The target is the bacterial putative enoyl-CoA hydratase echA8.

Target sequence: MPSTENNRVLLEIKDTVAYVTMNRADKHNGLDWPMVQQMISTAKSVRRNRDIRVVILSGKGPSFCAGLDFSAVAKQPMLVPKLFLKWPFGKMNAAQRIAHIWRDLPIPVIAVIHGNCFGGGTQIALASDFRIARPDANLSILEMKWGLIPDMTGMVTLSRLTRLDIAQELTMTGRFFSGIEAEGYGLMTRLADDPMADAEILAGQIAQQSPDAVAAAKYLFRKTWKKDTWATLLWERWVQARLLGRKNQRIAMANGMKKDADKKPFVRRRSFR

Starting minibinder sequence: GLREYRREGRRAYRRHRRSILRQMAAFMRAMRALLRANGGSPAAFQIVIIASFALLRTTTQQVDRFEAEARRRLRAVLQ

Backbone model:
């Protein structure tokens, strides 16, 4: 088995943090079919491991992800239908899934953005829960270059992260913009000269909390962000009811009355819906 | 009834999926032959890319028709 060509995605678990690294550095982590397959299978593996409390998503080499590899389409004509055909009664195609699957995890995902981040790469980054970027990162919503739209969940994420006029300009022009500009547009959580180090600090802070409550919060924000007030209040009550009295909630209550040295660790997260 | 609808639906879905996969396989063979005959020229690569999107459009239409027909059959069963 070839060691590099079969390992488009690397997974390393340190304590409760999963480091997911796109590993196609020589092609700026462009999305060919093996990359798409391995991103999906890695996310599924991470979902099944209830000891993981945070994911850090990054790209090896000079770039985060340059998007769809059109040279791969010419060599593998099946790539287009494999990515974009939605089978009967399915909710999404594979292209949508590679982005949505990170948004759907019951685990926070922190994208560490450096170098080039284009098209499908931008859409994967936007589907993460947090984005920490270098100031000199080079980004685009590049689908317009090909007469296409950002259909890897971009319509879901852009509408929640930035103003309509900004989203339209970036999408309709396909123009490049810096990490600094992205932060000013509301597309980045923050900038850092060493975004991996910043991501590790954030991951540590999140990992110290109840993983049940963290998963519930992510789920609740996803269900309610920019939704009707009354539906939001209903979802709040339902999600809260699923936390009350469970083991990690009881641990959190007890820990709230203790000094840090006396706090008991949380147990693995429950399957939460 | 509903049981017969579900049984027939599963069989129809498998046939539909096989038909799409056969179309994709035939398409792959045709595009490989085109690239071999043209030495992998830039013009041949452009044709392959354009044809890939045409196949996607055609198969998407077939999926949409399959779904519409399945929905029509369900409505008839529920009346």
């Amino acid at each position: 088995m070839p060691s590099t060509e079969n390992n488009r995605v690397l997974l390393e678990i340190k304590d409760t943090v999963a480091y997911v690294t796109m590993n196609r550095a020589d092609k700026h982590n462009g999305l060919d079919w093996p990359m798409v397959q391995q991103m999906i299978s890695t996310a599924k593996s991470v979902r099944r491991n209830r000891d993981i409390r945070v994911v850090i998503l990054s790209g090896k080499g000079p770039s985060f992800c340059a998007g769809l590899d059109f040279s791969a389409v010419a060599k593998q004509p099946m790539l287009v239908p494999k990515l974009f055909l939605k089978w009967p009664f399915g909710k999404m195609n594979a292209a949508q899934r590679i982005a949505h699957i990170w948004r759907d995890l019951p685990i926070p995902v922190i994208a560490v953005i450096h170098g080039n981040c284009f098209g499908g790469g931008t859409q994967i980054a936007l589907a993460s829960d947090f984005r920490i970027a270098r100031p000199d990162a080079n980004l685009s919503i590049l689908e317009m270059k090909w007469g296409l739209i950002p259909d890897m969940t971009g319509m879901v994420t852009l509408s929640r992260l930035t103003r309509l006029d900004i989203a339209q300009e970036l999408t309709m022009t396909g123009r490049f913009f810096s990490g600094i500009e992205a932060e000013g547009y509301g597309l980045m959580t923050r900038l850092a000269d060493d975004p991996m180090a910043d991501a590790e600090i954030l991951a540590g802070q999140i990992a110290q909390q109840s993983p049940d409550a963290v998963a519930a919060a992510k789920y609740l924000f996803r269900k309610t962000w920019k939704k009707d007030t009354w539906a939001t209040l209903l979802w709040e009550r339902w999600v809260q009811a699923r936390l009350l009295g469970r083991k990690n909630q009881r641990i959190a209550m007890a820990n709230g009355m203790k000094k840090d040295a006396d706090k008991k660790p949380f147990v693995r997260r429950r399957s939460f819906r | 009834g509903l049981r017969e609808y579900r049984r027939e639906g599963r069989r129809a879905y498998r046939r539909h999926r096989r038909s799409i996969l056969r179309q994709m396989a035939a398409f792959m063979r045709a595009m490989r032959a085109l690239l071999r005959a043209n030495g992998g020229s830039p013009a041949a690569f452009q044709i392959v890319i354009i044809a890939s999107f045409a196949l996607l459009r055609t198969t998407t239409q077939q999926v949409d028709r399959f779904e519409a027909e399945a929905r029509r059959r369900l409505r008839a069963v529920l009346q």

Every structure and binding effect described here is computed, not measured.

Do the binder swaps M28D and F45R hurt the starting design's binding to the target?

Prediction: No, they help greatly, and both are carried forward. In the binder's first helix, D28 keeps methionine's contact with target M78 but loses target P77. In the second, R45 lies against target A74 as phenylalanine did. Binder M24 also gains target L85, and binder R32 reaches target P77. These modest shifts do not readily explain so large a gain.

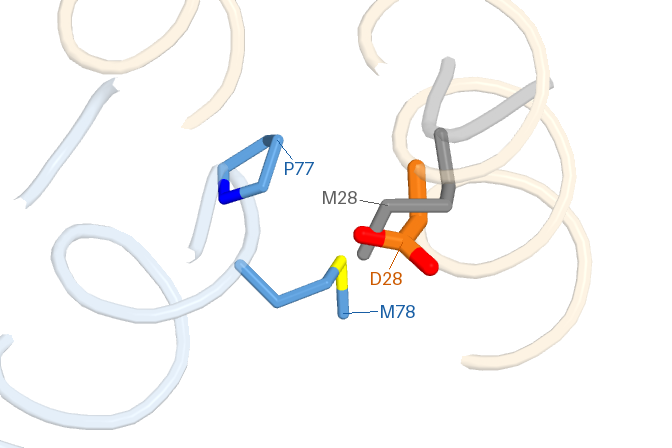
M28D beside target P77 and M78, with the old side chain gray, the new one orange and target residues blue. Here and below, any dashes link polar atoms that lie close in one sampled model; a bond that most other predictions lack is treated as absent in the text.

Is adding T59L and V63N a gain, a loss or neutral for binding?

Prediction: A gain, and both second-helix swaps stay. L59 rests on target L85, which threonine only grazed, although binder M24 loses that residue. N63 keeps valine's contact with target P88 and adds a hydrogen bond to the backbone of target K86. Either the nonpolar packing or the new bond could contribute.

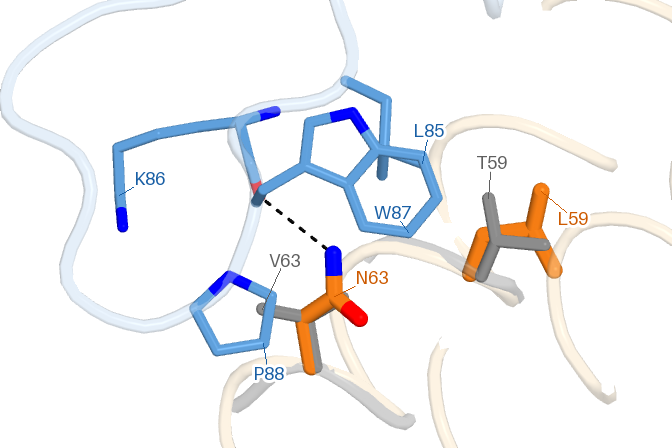
V63N and T59L with target L85, K86, W87 and P88.

Does the binder bind better with T58D and E69Y?

Prediction: No, about the same, so neither is kept. These second-helix positions make no lasting target contact before or after, which may be why a new charge and a new ring matter little. Binder I49 picks up target F70 without evident benefit.

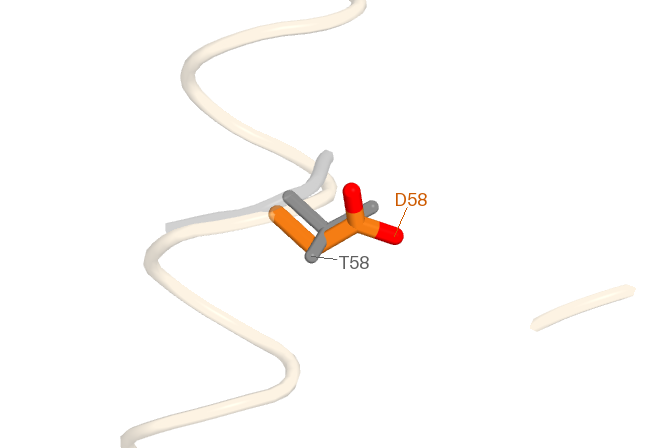
T58D, with no target residue near enough to draw.

How do G9L and A70W change binding?

Prediction: They boost it, and both join the best design so far. In the first helix, L9 reaches target F89, where glycine had no stable contact. In the second, W70 replaces alanine against the same ring. Larger nonpolar side chains plausibly enclose this loop residue better, though the credit cannot be divided. Binder Y13 also gains a hydrogen bond to the backbone of target P88.

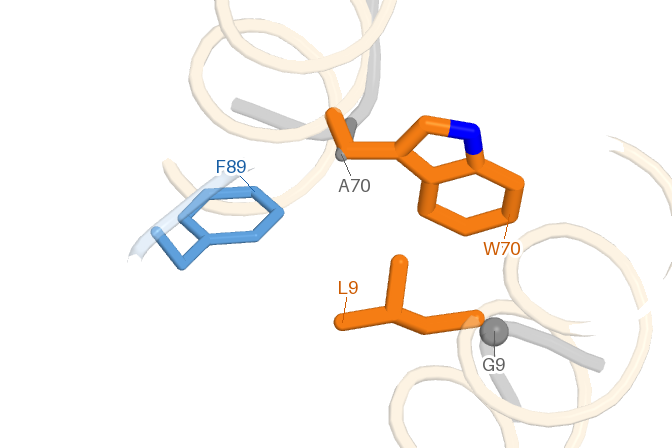
A70W and G9L with target F89.

Which binds more tightly, the design with R17I and L21Q or the best design so far?

Prediction: Neither; they look equivalent, and the swaps are dropped. Both first-helix positions originally touch target W87. I17 still does, while the polar Q21 lets go, and binder H16 gains target P88. The leucine's contact therefore seems dispensable in this setting.

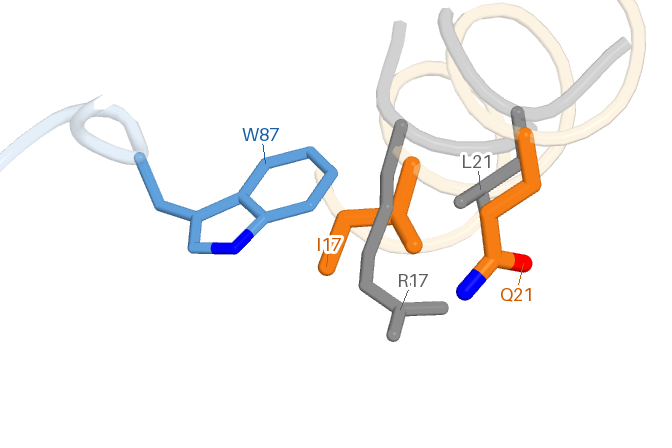
R17I and L21Q with target W87.

Would L56H and N63F hurt binding?

Prediction: Yes, binding suffers badly, and both are discarded. Binder L56 sits against target V80, F84 and L85, a greasy patch that probably suits polar histidine poorly. Phenylalanine at 63 also lacks asparagine's amide for bonding to the backbone of target K86. The variant cannot be placed reliably on the target, so these explanations rest on the old contacts alone.

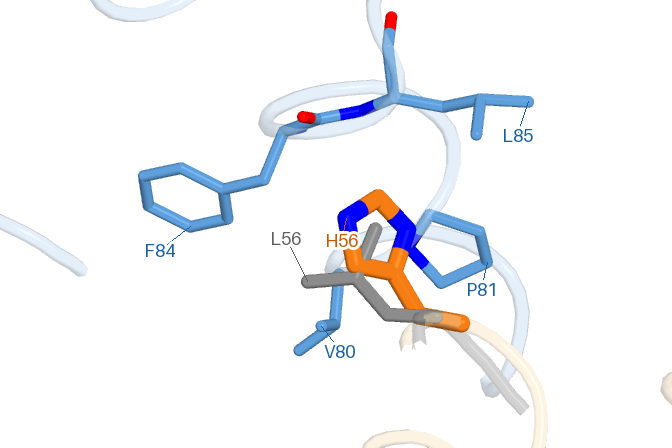
L56H laid onto the earlier design's pose, with target V80, P81, F84 and L85.

How would you label the design with S52Q and T60S: gain, loss or neutral?

Prediction: Neutral, and it is set aside. In the second helix, S52 hydrogen-bonds to the backbone of target P77 and touches target V80. The longer Q52 instead bonds to the target backbone at V73, Q76, L79 and V80, while position 60 still only brushes target L85. Losses elsewhere may offset the new bonds: binder R32 gives up a backbone bond to target K75, and binder F53 leaves target F70.

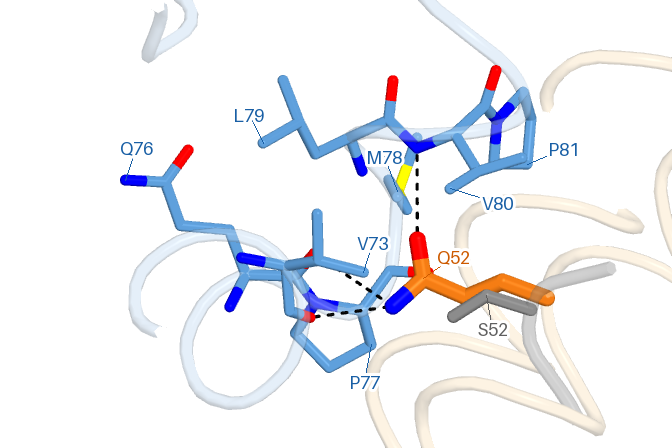
S52Q with target residues including V73, Q76, P77, L79 and V80.

Is binding better with F27G and R45W?

Prediction: No, about the same, and neither is adopted. Glycine removes the first-helix ring that lay on target P77, while W45 keeps target A74 and extends to target S71. Binder S52 loses its backbone bond, but binder M31 and L55 gain target M78. The gains and losses may roughly cancel.

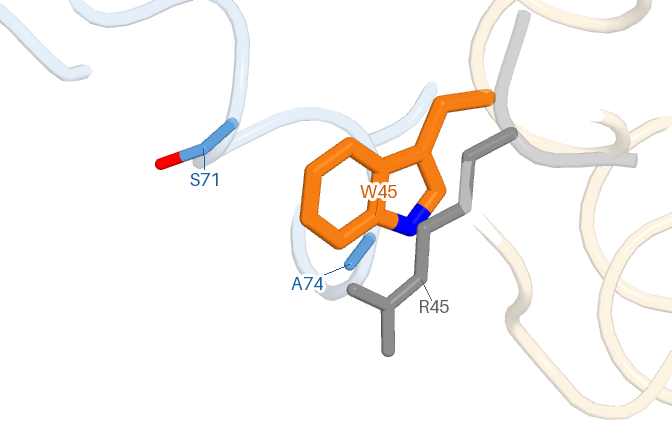
R45W with target S71 and A74.

Briefly, what do L9F and L55F do to binding?

Prediction: They leave it essentially as is, so both leucines remain. F9 meets target F89 just as leucine does, suggesting that either nonpolar side chain serves. In the second helix, F55 settles against target P81, which leucine hardly reached, while binder E67 loses target P88. The extra bulk brings no clear advantage.

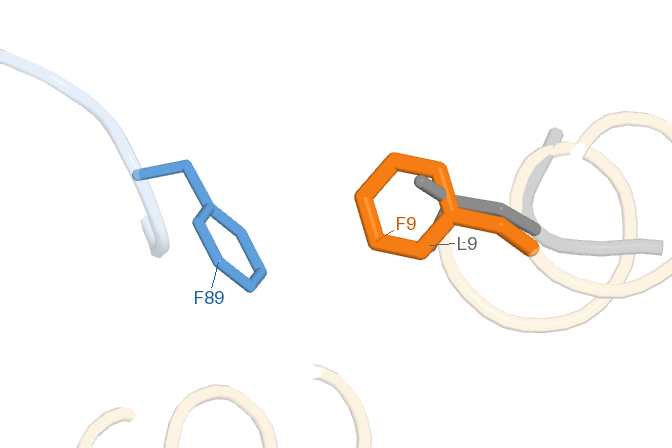
L9F with target F89.

Compare the design carrying Y13V and L59F with the best design so far: which binds more tightly?

Prediction: The best design so far, which stays. Binder Y13 both lies against target P88 and hydrogen-bonds to its backbone. Valine, short and lacking a hydroxyl, does neither. F59 preserves leucine's contact with target L85, so the missing tyrosine is the likelier cause, though the pairing leaves that open.

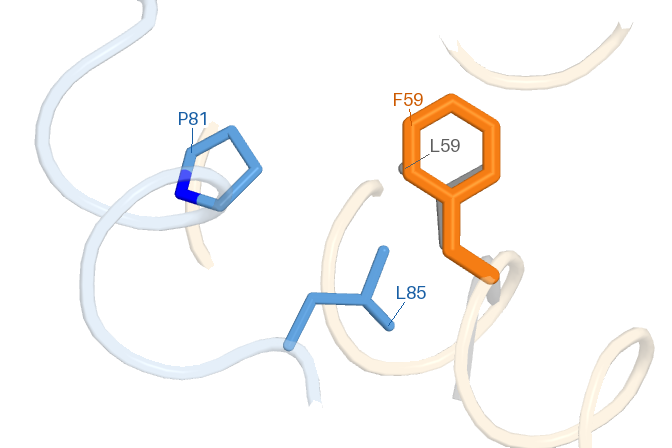
L59F with target P81 and L85.

Does making V48L and L59R harm binding?

Prediction: Yes, binding suffers, and neither is kept. In the second helix, L48 retains valine's contact with target P77 and adds target A74, while binder F27 shifts from target P77 to M78. R59 still touches target L85 but brings a charge beside a nonpolar side chain. That mismatch, or crowding near the target's proline, could be responsible.

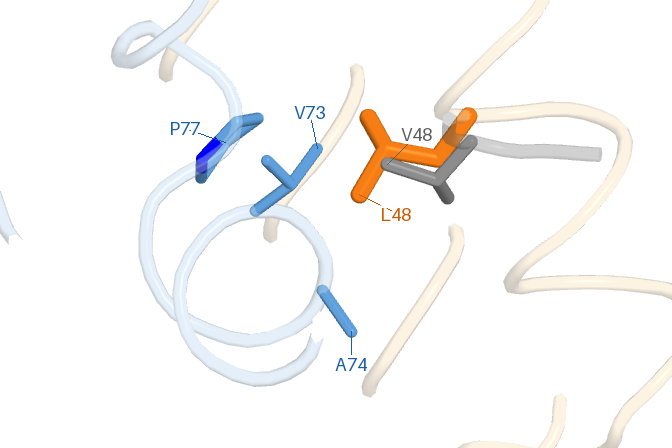
V48L with target V73, A74 and P77.

Do R17N and S52E amount to a gain, a loss or no change?

Prediction: A loss, so both are dropped. N17 maintains contact with target W87. E52 trades serine's backbone bond at target P77 for one at target V80, and binder R32 loses its bond to target K75. Since the design with Q52 holds level, a negative charge near the target's backbone carbonyls may be the trouble, though N17 could share the blame.

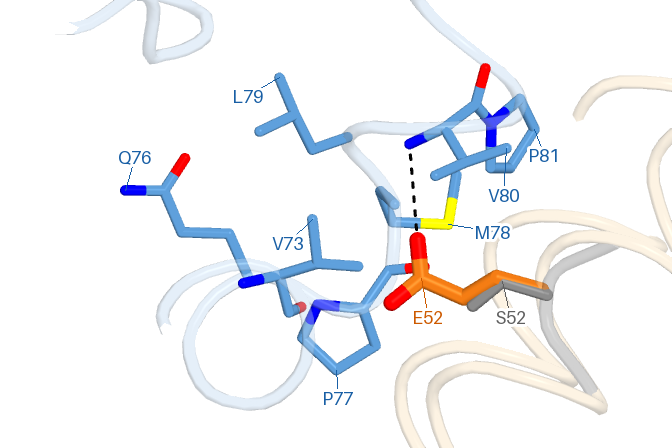
S52E, with the old binder laid onto the new pose, near target V73, Q76, P77 and V80.

Does the binder hold the target better with L56G and R71E?

Prediction: No, worse, and the swaps are left behind. Glycine abandons leucine's contacts with target V80, F84 and L85 and may loosen the second helix. Farther along, E71 only skims target F89, where arginine rested. Binder M24 and L59 also lose target P81 and L85, respectively. Reduced nonpolar packing is a plausible cause.

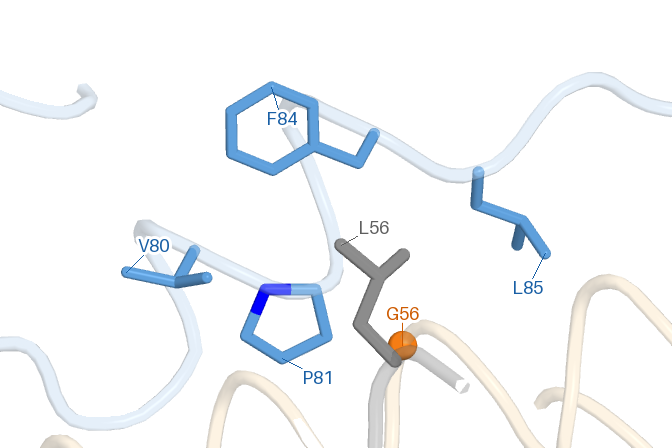
L56G with target V80, P81, F84 and L85.

In short, how do N63S and W70Y affect binding?

Prediction: They leave it much the same and are not carried forward. S63 stays on target P88 without asparagine's bond to target K86, and Y70 supplies another aromatic ring for target F89. Binder L21 loses target W87, while binder H16 gains target P88. Neither the asparagine's bond nor tryptophan specifically appears essential.

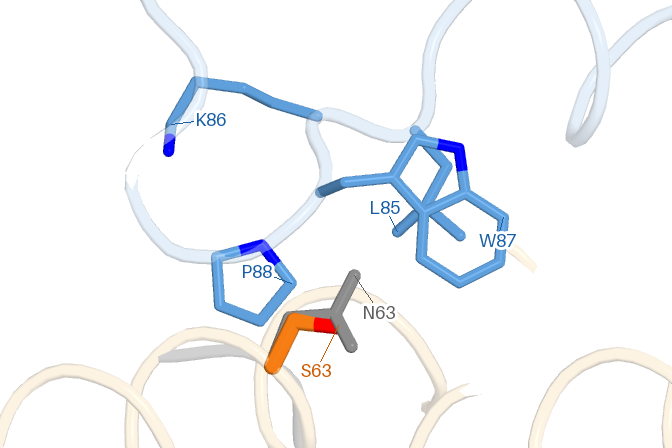
N63S with target L85, K86, W87 and P88.

Which is the tighter binder, the design with I49V and E67W or the best design so far?

Prediction: The best design so far, by a wide margin, so it stands. V49 keeps isoleucine's contact with target V73. W67 still touches target F89 but forfeits glutamate's salt bridge to target K86, contact with target P88 and backbone bond to target F89. Binder Y13 and S52 lose their backbone bonds too, and binder W70 leaves target F89. Losing glutamate's network probably matters most, although that swap is not tested alone.

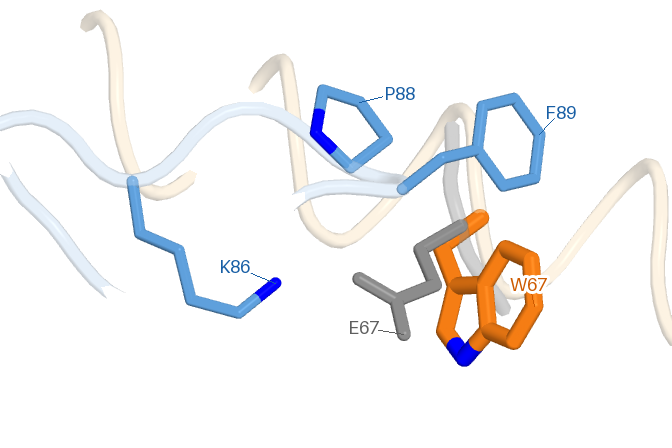
E67W with target K86, P88 and F89.

The best design overall carries M28D, F45R, T59L, V63N, G9L and A70W. It is predicted to bind far better than the start, with a confidently modelled interface.

Final sequence: GLREYRRELRRAYRRHRRSILRQMAAFDRAMRALLRANGGSPAARQIVIIASFALLRTLTQQNDRFEAEWRRRLRAVLQ

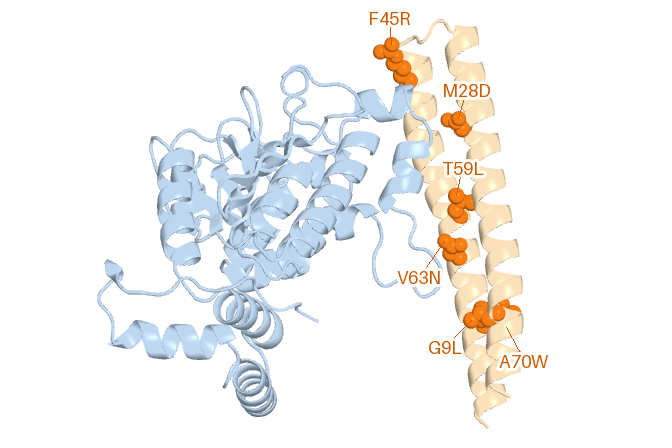
The whole final complex, with the target pale blue, the binder pale orange and side chains that differ from the start as orange spheres.

The predictions favor a binder that covers the target's nonpolar surface from V73 to F89 and adds a few well-placed polar bonds. Because the swaps come in pairs, each position's preference is an inference. Leucines at binder 56 and 59 suit the patch formed by target V80, F84 and L85. A sizeable nonpolar residue at binder 9 and an aromatic one at 70 suit target F89. Binder Y13 and E67 appear to anchor the target's K86 to F89 loop, and binder 52 suits an uncharged hydrogen-bonding side chain. Asparagine or serine serves at binder 63, and binder D28 and R45 are favored together for unclear reasons.

The predictions argue against histidine or glycine at binder 56, arginine or phenylalanine at 59, a negative charge at 52, and giving up the tyrosine at 13 or the glutamate at 67.